Researcher: A loop phenylalanine, flanked by asparagine and glutamate, marks this site on the thiosulfate sulfurtransferase PspE from Gimesia.

The target is: MSTIGRNDLQQLLASCSDLKLLEVLPETAYQEYHLRGAINIPLDADFESELSVQCPDKKQTIVVYGLNFECDVSRQALARLSELGYENIYHYEPGKVDWKAAQLPVEYGSAAPTPLEKEQGFLFLISLTQIPLFDLLTI

The starting 65-residue minibinder is: QDFEEELKKAFSKEELERYAREYYENYNKYYGYDPELEEMYKKDPAAFYYYMYQKRYNEYQQQQQ

Folding the sequences together gives this model.
């Protein structure tokens, strides 16, 4: 189990295609915004059953995040994952406030399709965040 | 790292004030009432949030040493 920041998470997302990115906040928080590619498994009574359906491979790389540094929910979810025998867990402890503050890609809503006219979004996000800022963030 | 500037670019003032309110309420629930933090929060909720975010990040970086 390892705690990671925004740069390490970007590297994992680029290098590990079989990664599960889990937001453990309530659905309303997830729908407001979430990291691009994140799935929502709230830390509630259904947490274990949802994990067994969505993350059945306990050897798969899993990244867990919450709102910010004061989010005990993400820390509790980490403990639960370890108890359930998941073997490769990372905690993005600074959370999604940090990710959006860095102008990194986010999505909105539960599963609603985003408008396709924004499909240049990756290149657009690089342009909005200024390429030198991405270089600084990766160093 | 200048988190105040990053937060201002990423979030509206209304969003930052909402985050500040939620953070302050959770902080009081778990750590207890602090009148100095209350005065800071009431004076400028967004500035309170920048302060707490920066303080926590500094502690996080020191723990990694």

Modeller: That residue is target F69, which meets binder helix 4. The structures are computed, so every binding effect here is a prediction, not a measurement.

Researcher: Suppose the binder gets N26->S and Y60->F. Is that an upgrade?

Modeller: Yes, a predicted upgrade. In helix 4, F60 keeps tyrosine's contacts with target F69 and E93 and adds target T3, I4, G5 and P94. Shedding the hydroxyl may let the ring settle closer, though S26, grazing target E70 and D72, could contribute. This mutant becomes the parent for further mutations.

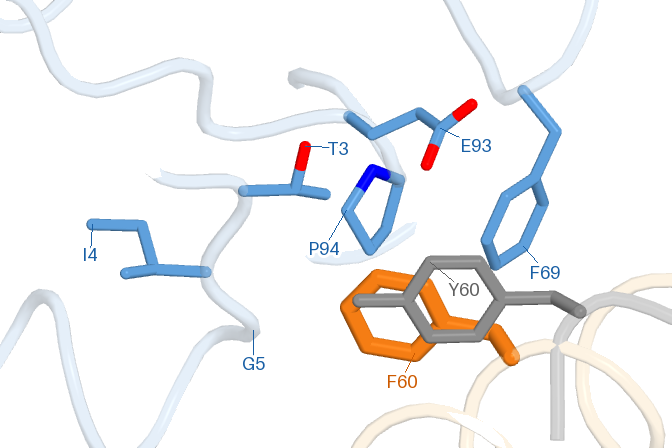
Y60->F beside target T3, F69 and P94, with the old side chain gray, the new orange and target residues blue. Throughout, dashed lines are the polar contacts of just the one model drawn; the text counts only contacts that most of the models share.

Researcher: I need something at least as good as the parent. Does F11->Y, Y53->A and Y57->M clear that bar?

Modeller: No, it is predicted to fall far short, with no reliable pose. In the parent, binder F11 lies against target Y33, V97 and K100, while the two tyrosines hydrogen-bond to target D98 and R6. Any of the mutations could be responsible.

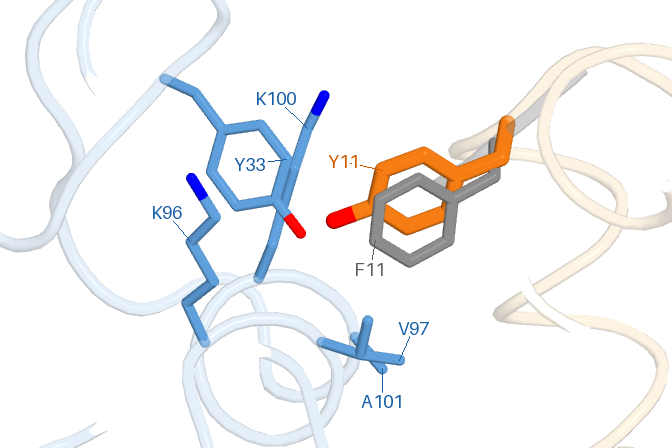
F11->Y, overlaid on the parent's pose, near target Y33, V97 and K100.

Researcher: Does the Y49->Q mutant hold on as well?

Modeller: No, its modelled hold is weaker. Y49 in helix 4 hydrogen-bonds to target N68, whereas glutamine only brushes target V97, probably lacking the reach.

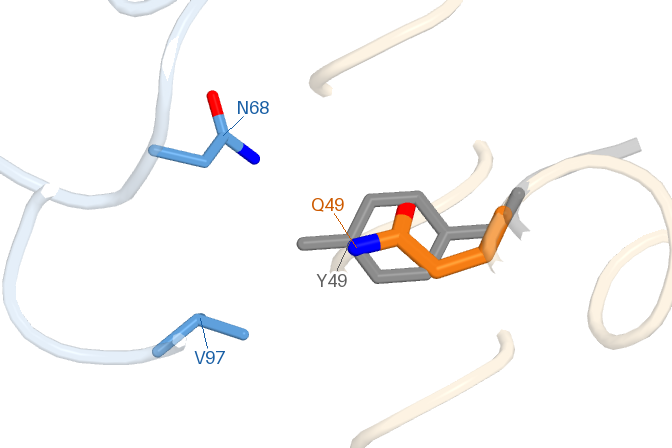
Y49->Q with target N68 and V97.

Researcher: With E6->F and F60->W, should we expect improvement?

Modeller: No, expect a decline. Position 6 in helix 1 loosens against target A101. W60 hydrogen-bonds to target E93, but binder Q64 loses its bond to the target T3 backbone, perhaps displaced by the larger ring.

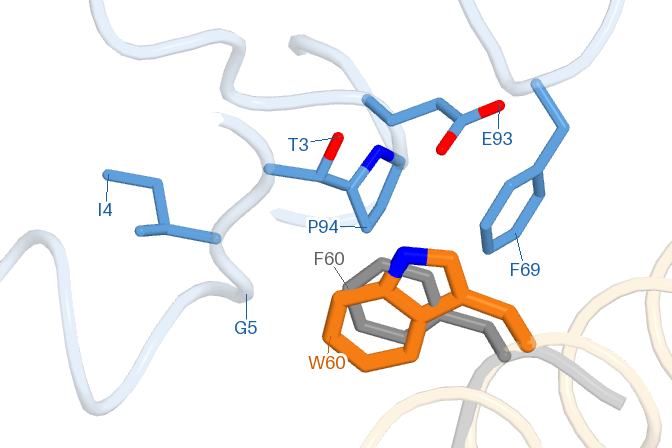
F60->W among target T3, F69 and E93.

Researcher: True or false: K29->I, R56->H and F60->N change binding very little.

Modeller: False; predicted binding deteriorates sharply, leaving no dependable pose. Binder K29 has no steady contact, so the likelier causes are removing R56's salt bridge to target E93 and F60's broad packing.

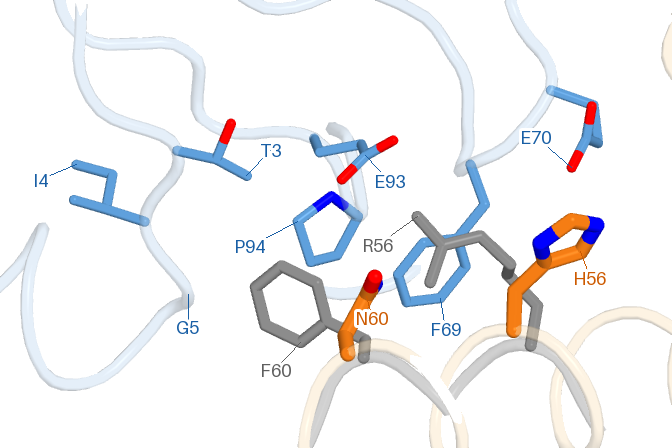
F60->N and R56->H, overlaid on the parent's pose, near target F69 and E93.

Researcher: Is the mutant with E6->Y, F11->L and S26->N a stronger binder?

Modeller: No, it is predicted to be far weaker, and its placement is uncertain. Leucine may fill the binder loop's spot against target Y33 and V97 poorly, but E6's contact with target A101 is also at stake.

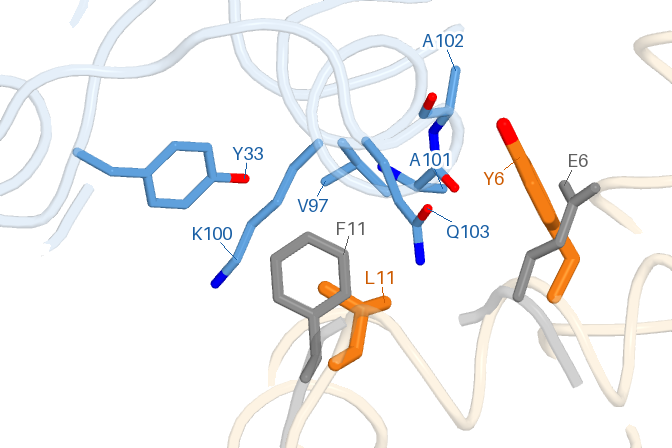
F11->L and E6->Y near target Y33, V97 and A101.

Researcher: Would swapping in R18->H, K29->H and Y53->W be an upgrade?

Modeller: No, a large predicted downgrade, without a convincing complex. Shorter, mostly neutral histidine is unlikely to keep R18's salt bridge to target E32, and tryptophan lacks the hydroxyl Y53 offers target D98.

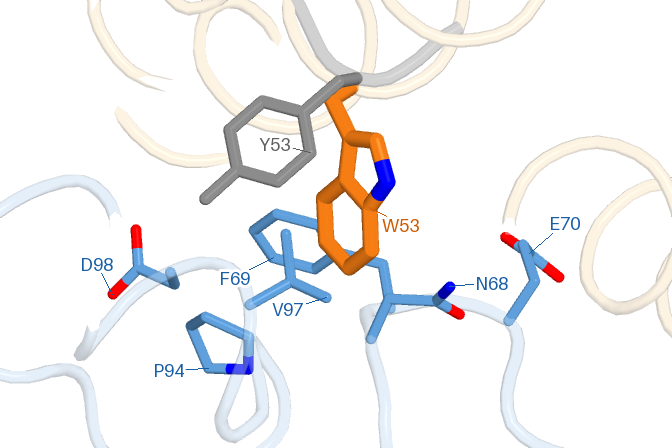
Y53->W, overlaid on the parent's pose, near target F69 and D98.

Researcher: Does F11->L with R18->N at least match the parent?

Modeller: No, it falls far short in the predictions, and no clear pose emerges. The ring against target Y33 and the charge facing target E32 go together, so their effects cannot be separated.

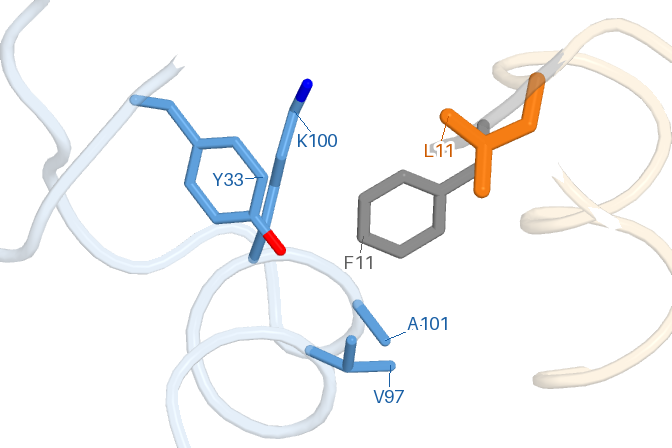
F11->L, overlaid on the parent's pose, near target Y33 and V97.

Researcher: With F3->E, Y27->K and F60->W, does the binder still hold on as well?

Modeller: No, its expected hold is much poorer and its position unresolved. In the parent, F3 only skims target R6 and Y27 has no steady contact. Tryptophan may crowd target F69, or losing two aromatics may unsettle the binder's fold.

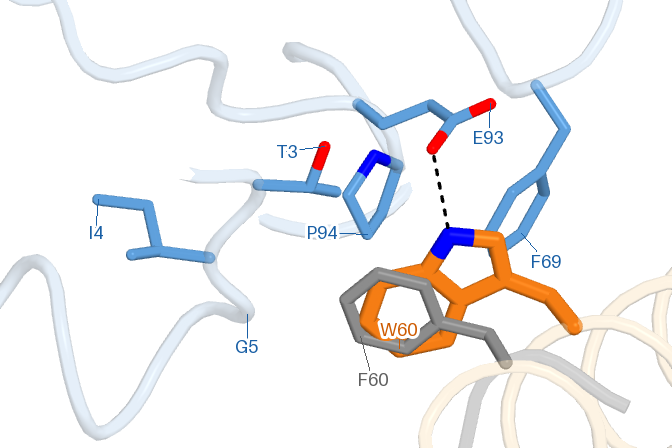
F60->W beside target F69, E93 and P94.

Researcher: If we introduce E6->R and Y30->W, should binding improve?

Modeller: No, expect no meaningful change. The arginine still rests on target A101 but nears the like charge of target R6, while W30 gains contact with target D72. These effects may cancel.

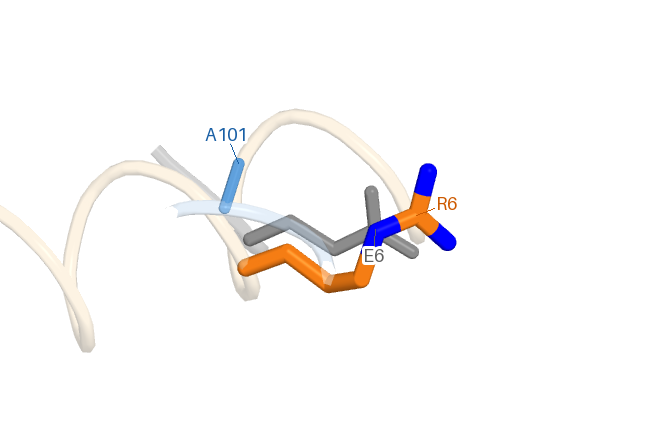
E6->R beside target A101.

Researcher: True or false: Q1->E with Y19->H makes little difference.

Modeller: False; modelled binding worsens. Position 1 has no steady contact either way. Y19 in helix 2 covers target L67 and V97, a nonpolar patch that probably suits the smaller, more polar histidine less. Binder Y49 also loses its bond to target N68.

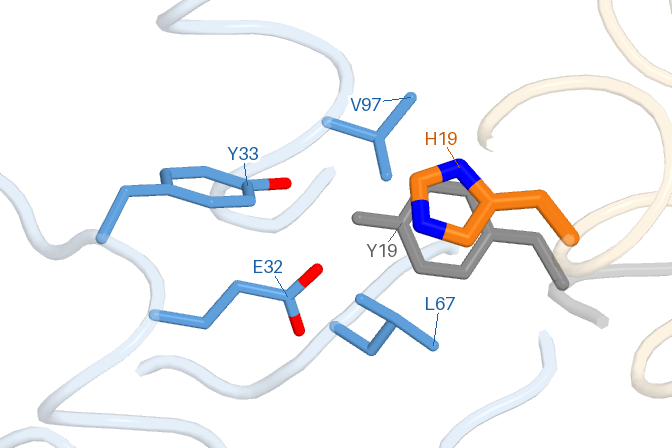
Y19->H with target Y33, L67 and V97.

Researcher: Is the Y30->R mutant stronger than the parent?

Modeller: Yes, it is predicted to be stronger. Tyrosine at this helix 2 position has no steady partner, whereas arginine forms a salt bridge with target E70, apparently outweighing repulsion from target R75. This is the new parent.

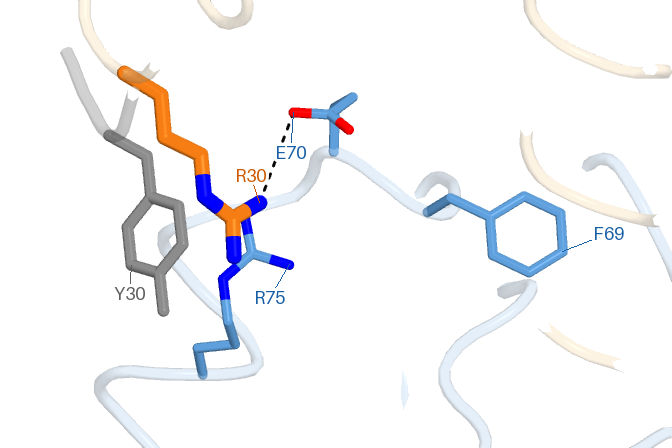
Y30->R with target E70 and R75.

Researcher: Suppose we swap in Y19->W and Y53->R. An upgrade?

Modeller: No, a steep computed downgrade, with no trustworthy pose. The parent's tyrosines hydrogen-bond to target Y33 and D98. Arginine might seem suited to that aspartate, but either replacement could disrupt the fit.

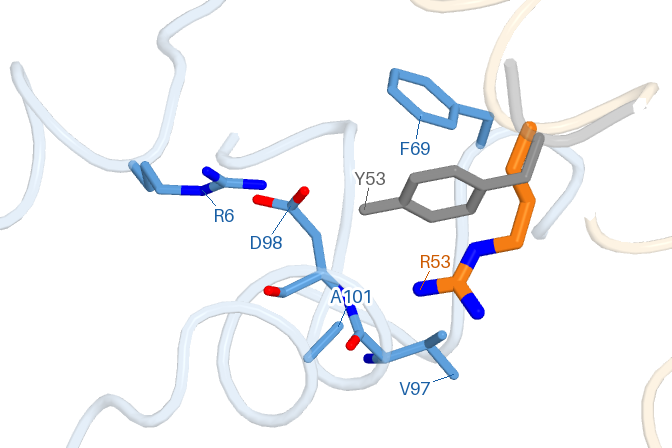
Y53->R, overlaid on the parent's pose, near target R6, F69 and D98.

Researcher: Does the combination of Y23->F, Y31->R and Q61->E meet the parent's standard?

Modeller: Yes, it is a predicted match. F23 keeps contact with target E70 and adds target N68, while E61 stays unengaged. Binder R31 and R56 gain salt bridges to target E70, so the contacts don't explain the lack of improvement.

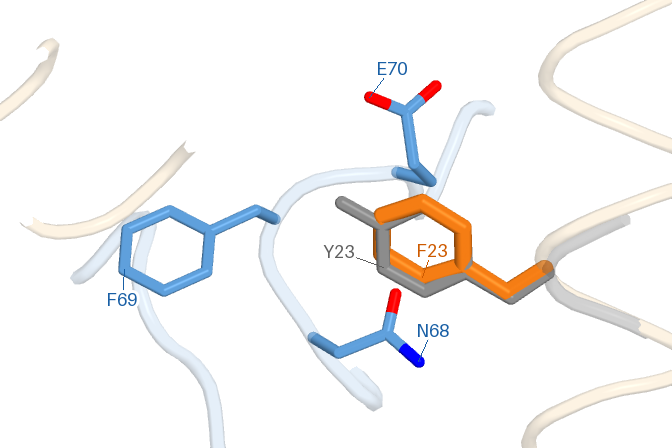
Y23->F beside target N68 and E70.

Researcher: Does R56->Y hold onto the target as well as before?

Modeller: No, it is predicted to hold less well. Tyrosine still leans on target F69 but cannot form the salt bridge to target E93, suggesting that charge matters here in helix 4.

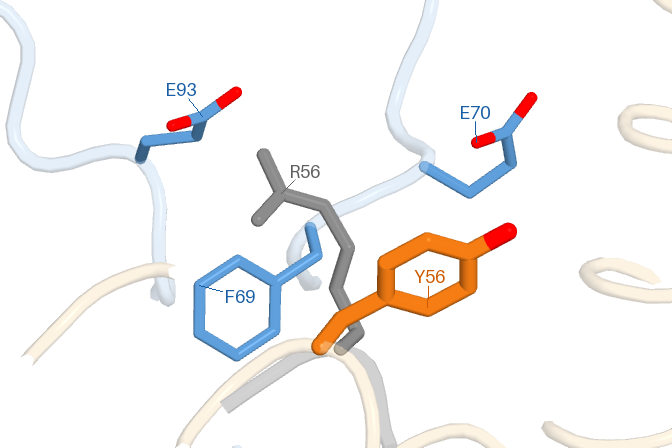
R56->Y with target F69 and E93.

Researcher: Should we expect improvement from F3->Y, K9->R and Y23->N?

Modeller: Yes, a large improvement is expected. Compact N23 keeps contact with target E70 and hydrogen-bonds to target N68, plausibly suiting this polar loop. Positions 3 and 9 still only graze target R6 and Q103, but binder E6 gains a salt bridge to target R6. No mutation can be credited alone, and all three enter the parent.

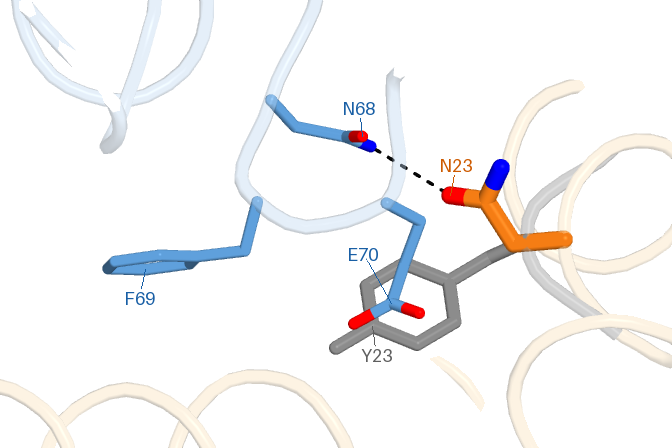
Y23->N beside target N68 and E70.

Researcher: True or false: E6->Y changes binding very little.

Modeller: False; computed binding deteriorates greatly. Tyrosine still touches target A101 but loses the salt bridge to target R6, and binder N23 and S26 lose their hydrogen bonds. The bridge may steady this arrangement; the parent that tolerates E6->R with Y30->W has no such bridge to lose.

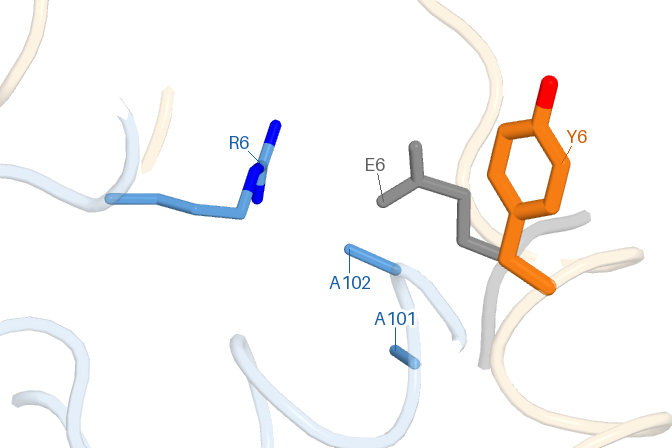
E6->Y near target R6 and A101.

Researcher: Which design is best overall?

Modeller: The one carrying F3->Y, K9->R, Y23->N, N26->S, Y30->R and Y60->F, predicted to bind far better than the start, with a confidently modelled interface.

Its sequence is: QDYEEELKRAFSKEELERYARENYESYNKRYGYDPELEEMYKKDPAAFYYYMYQKRYNEFQQQQQ

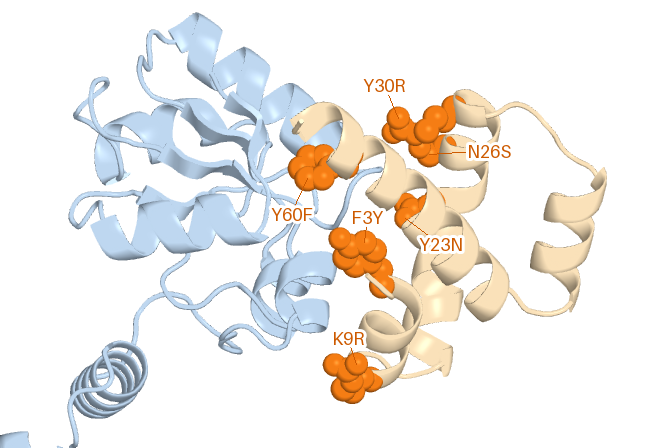
The final complex, with the target pale blue, the binder pale orange and the mutated side chains as orange spheres.

Researcher: What does this target want from a binder?

Modeller: The predictions favor aromatic packing surrounded by matched polar groups. Binder F11 and Y19 cover the patch around target V97, while binder Y53, Y57 and F60 gather around target F69. Binder R18, R30 and R56 pair with target E32, E70 and E93, respectively, and acidic binder E6 pairs with target R6. Binder N23 and Y49 hydrogen-bond to target N68, and small binder S26 to target E70.

Single mutations give the clearest support to binder E6, R30, Y49 and R56, arguing against tyrosine in place of those charges or a shorter side chain at 49. The predictions also discourage replacing the binder's rings at 11, 19 and 53 or resizing F60, though that evidence comes from combined mutations.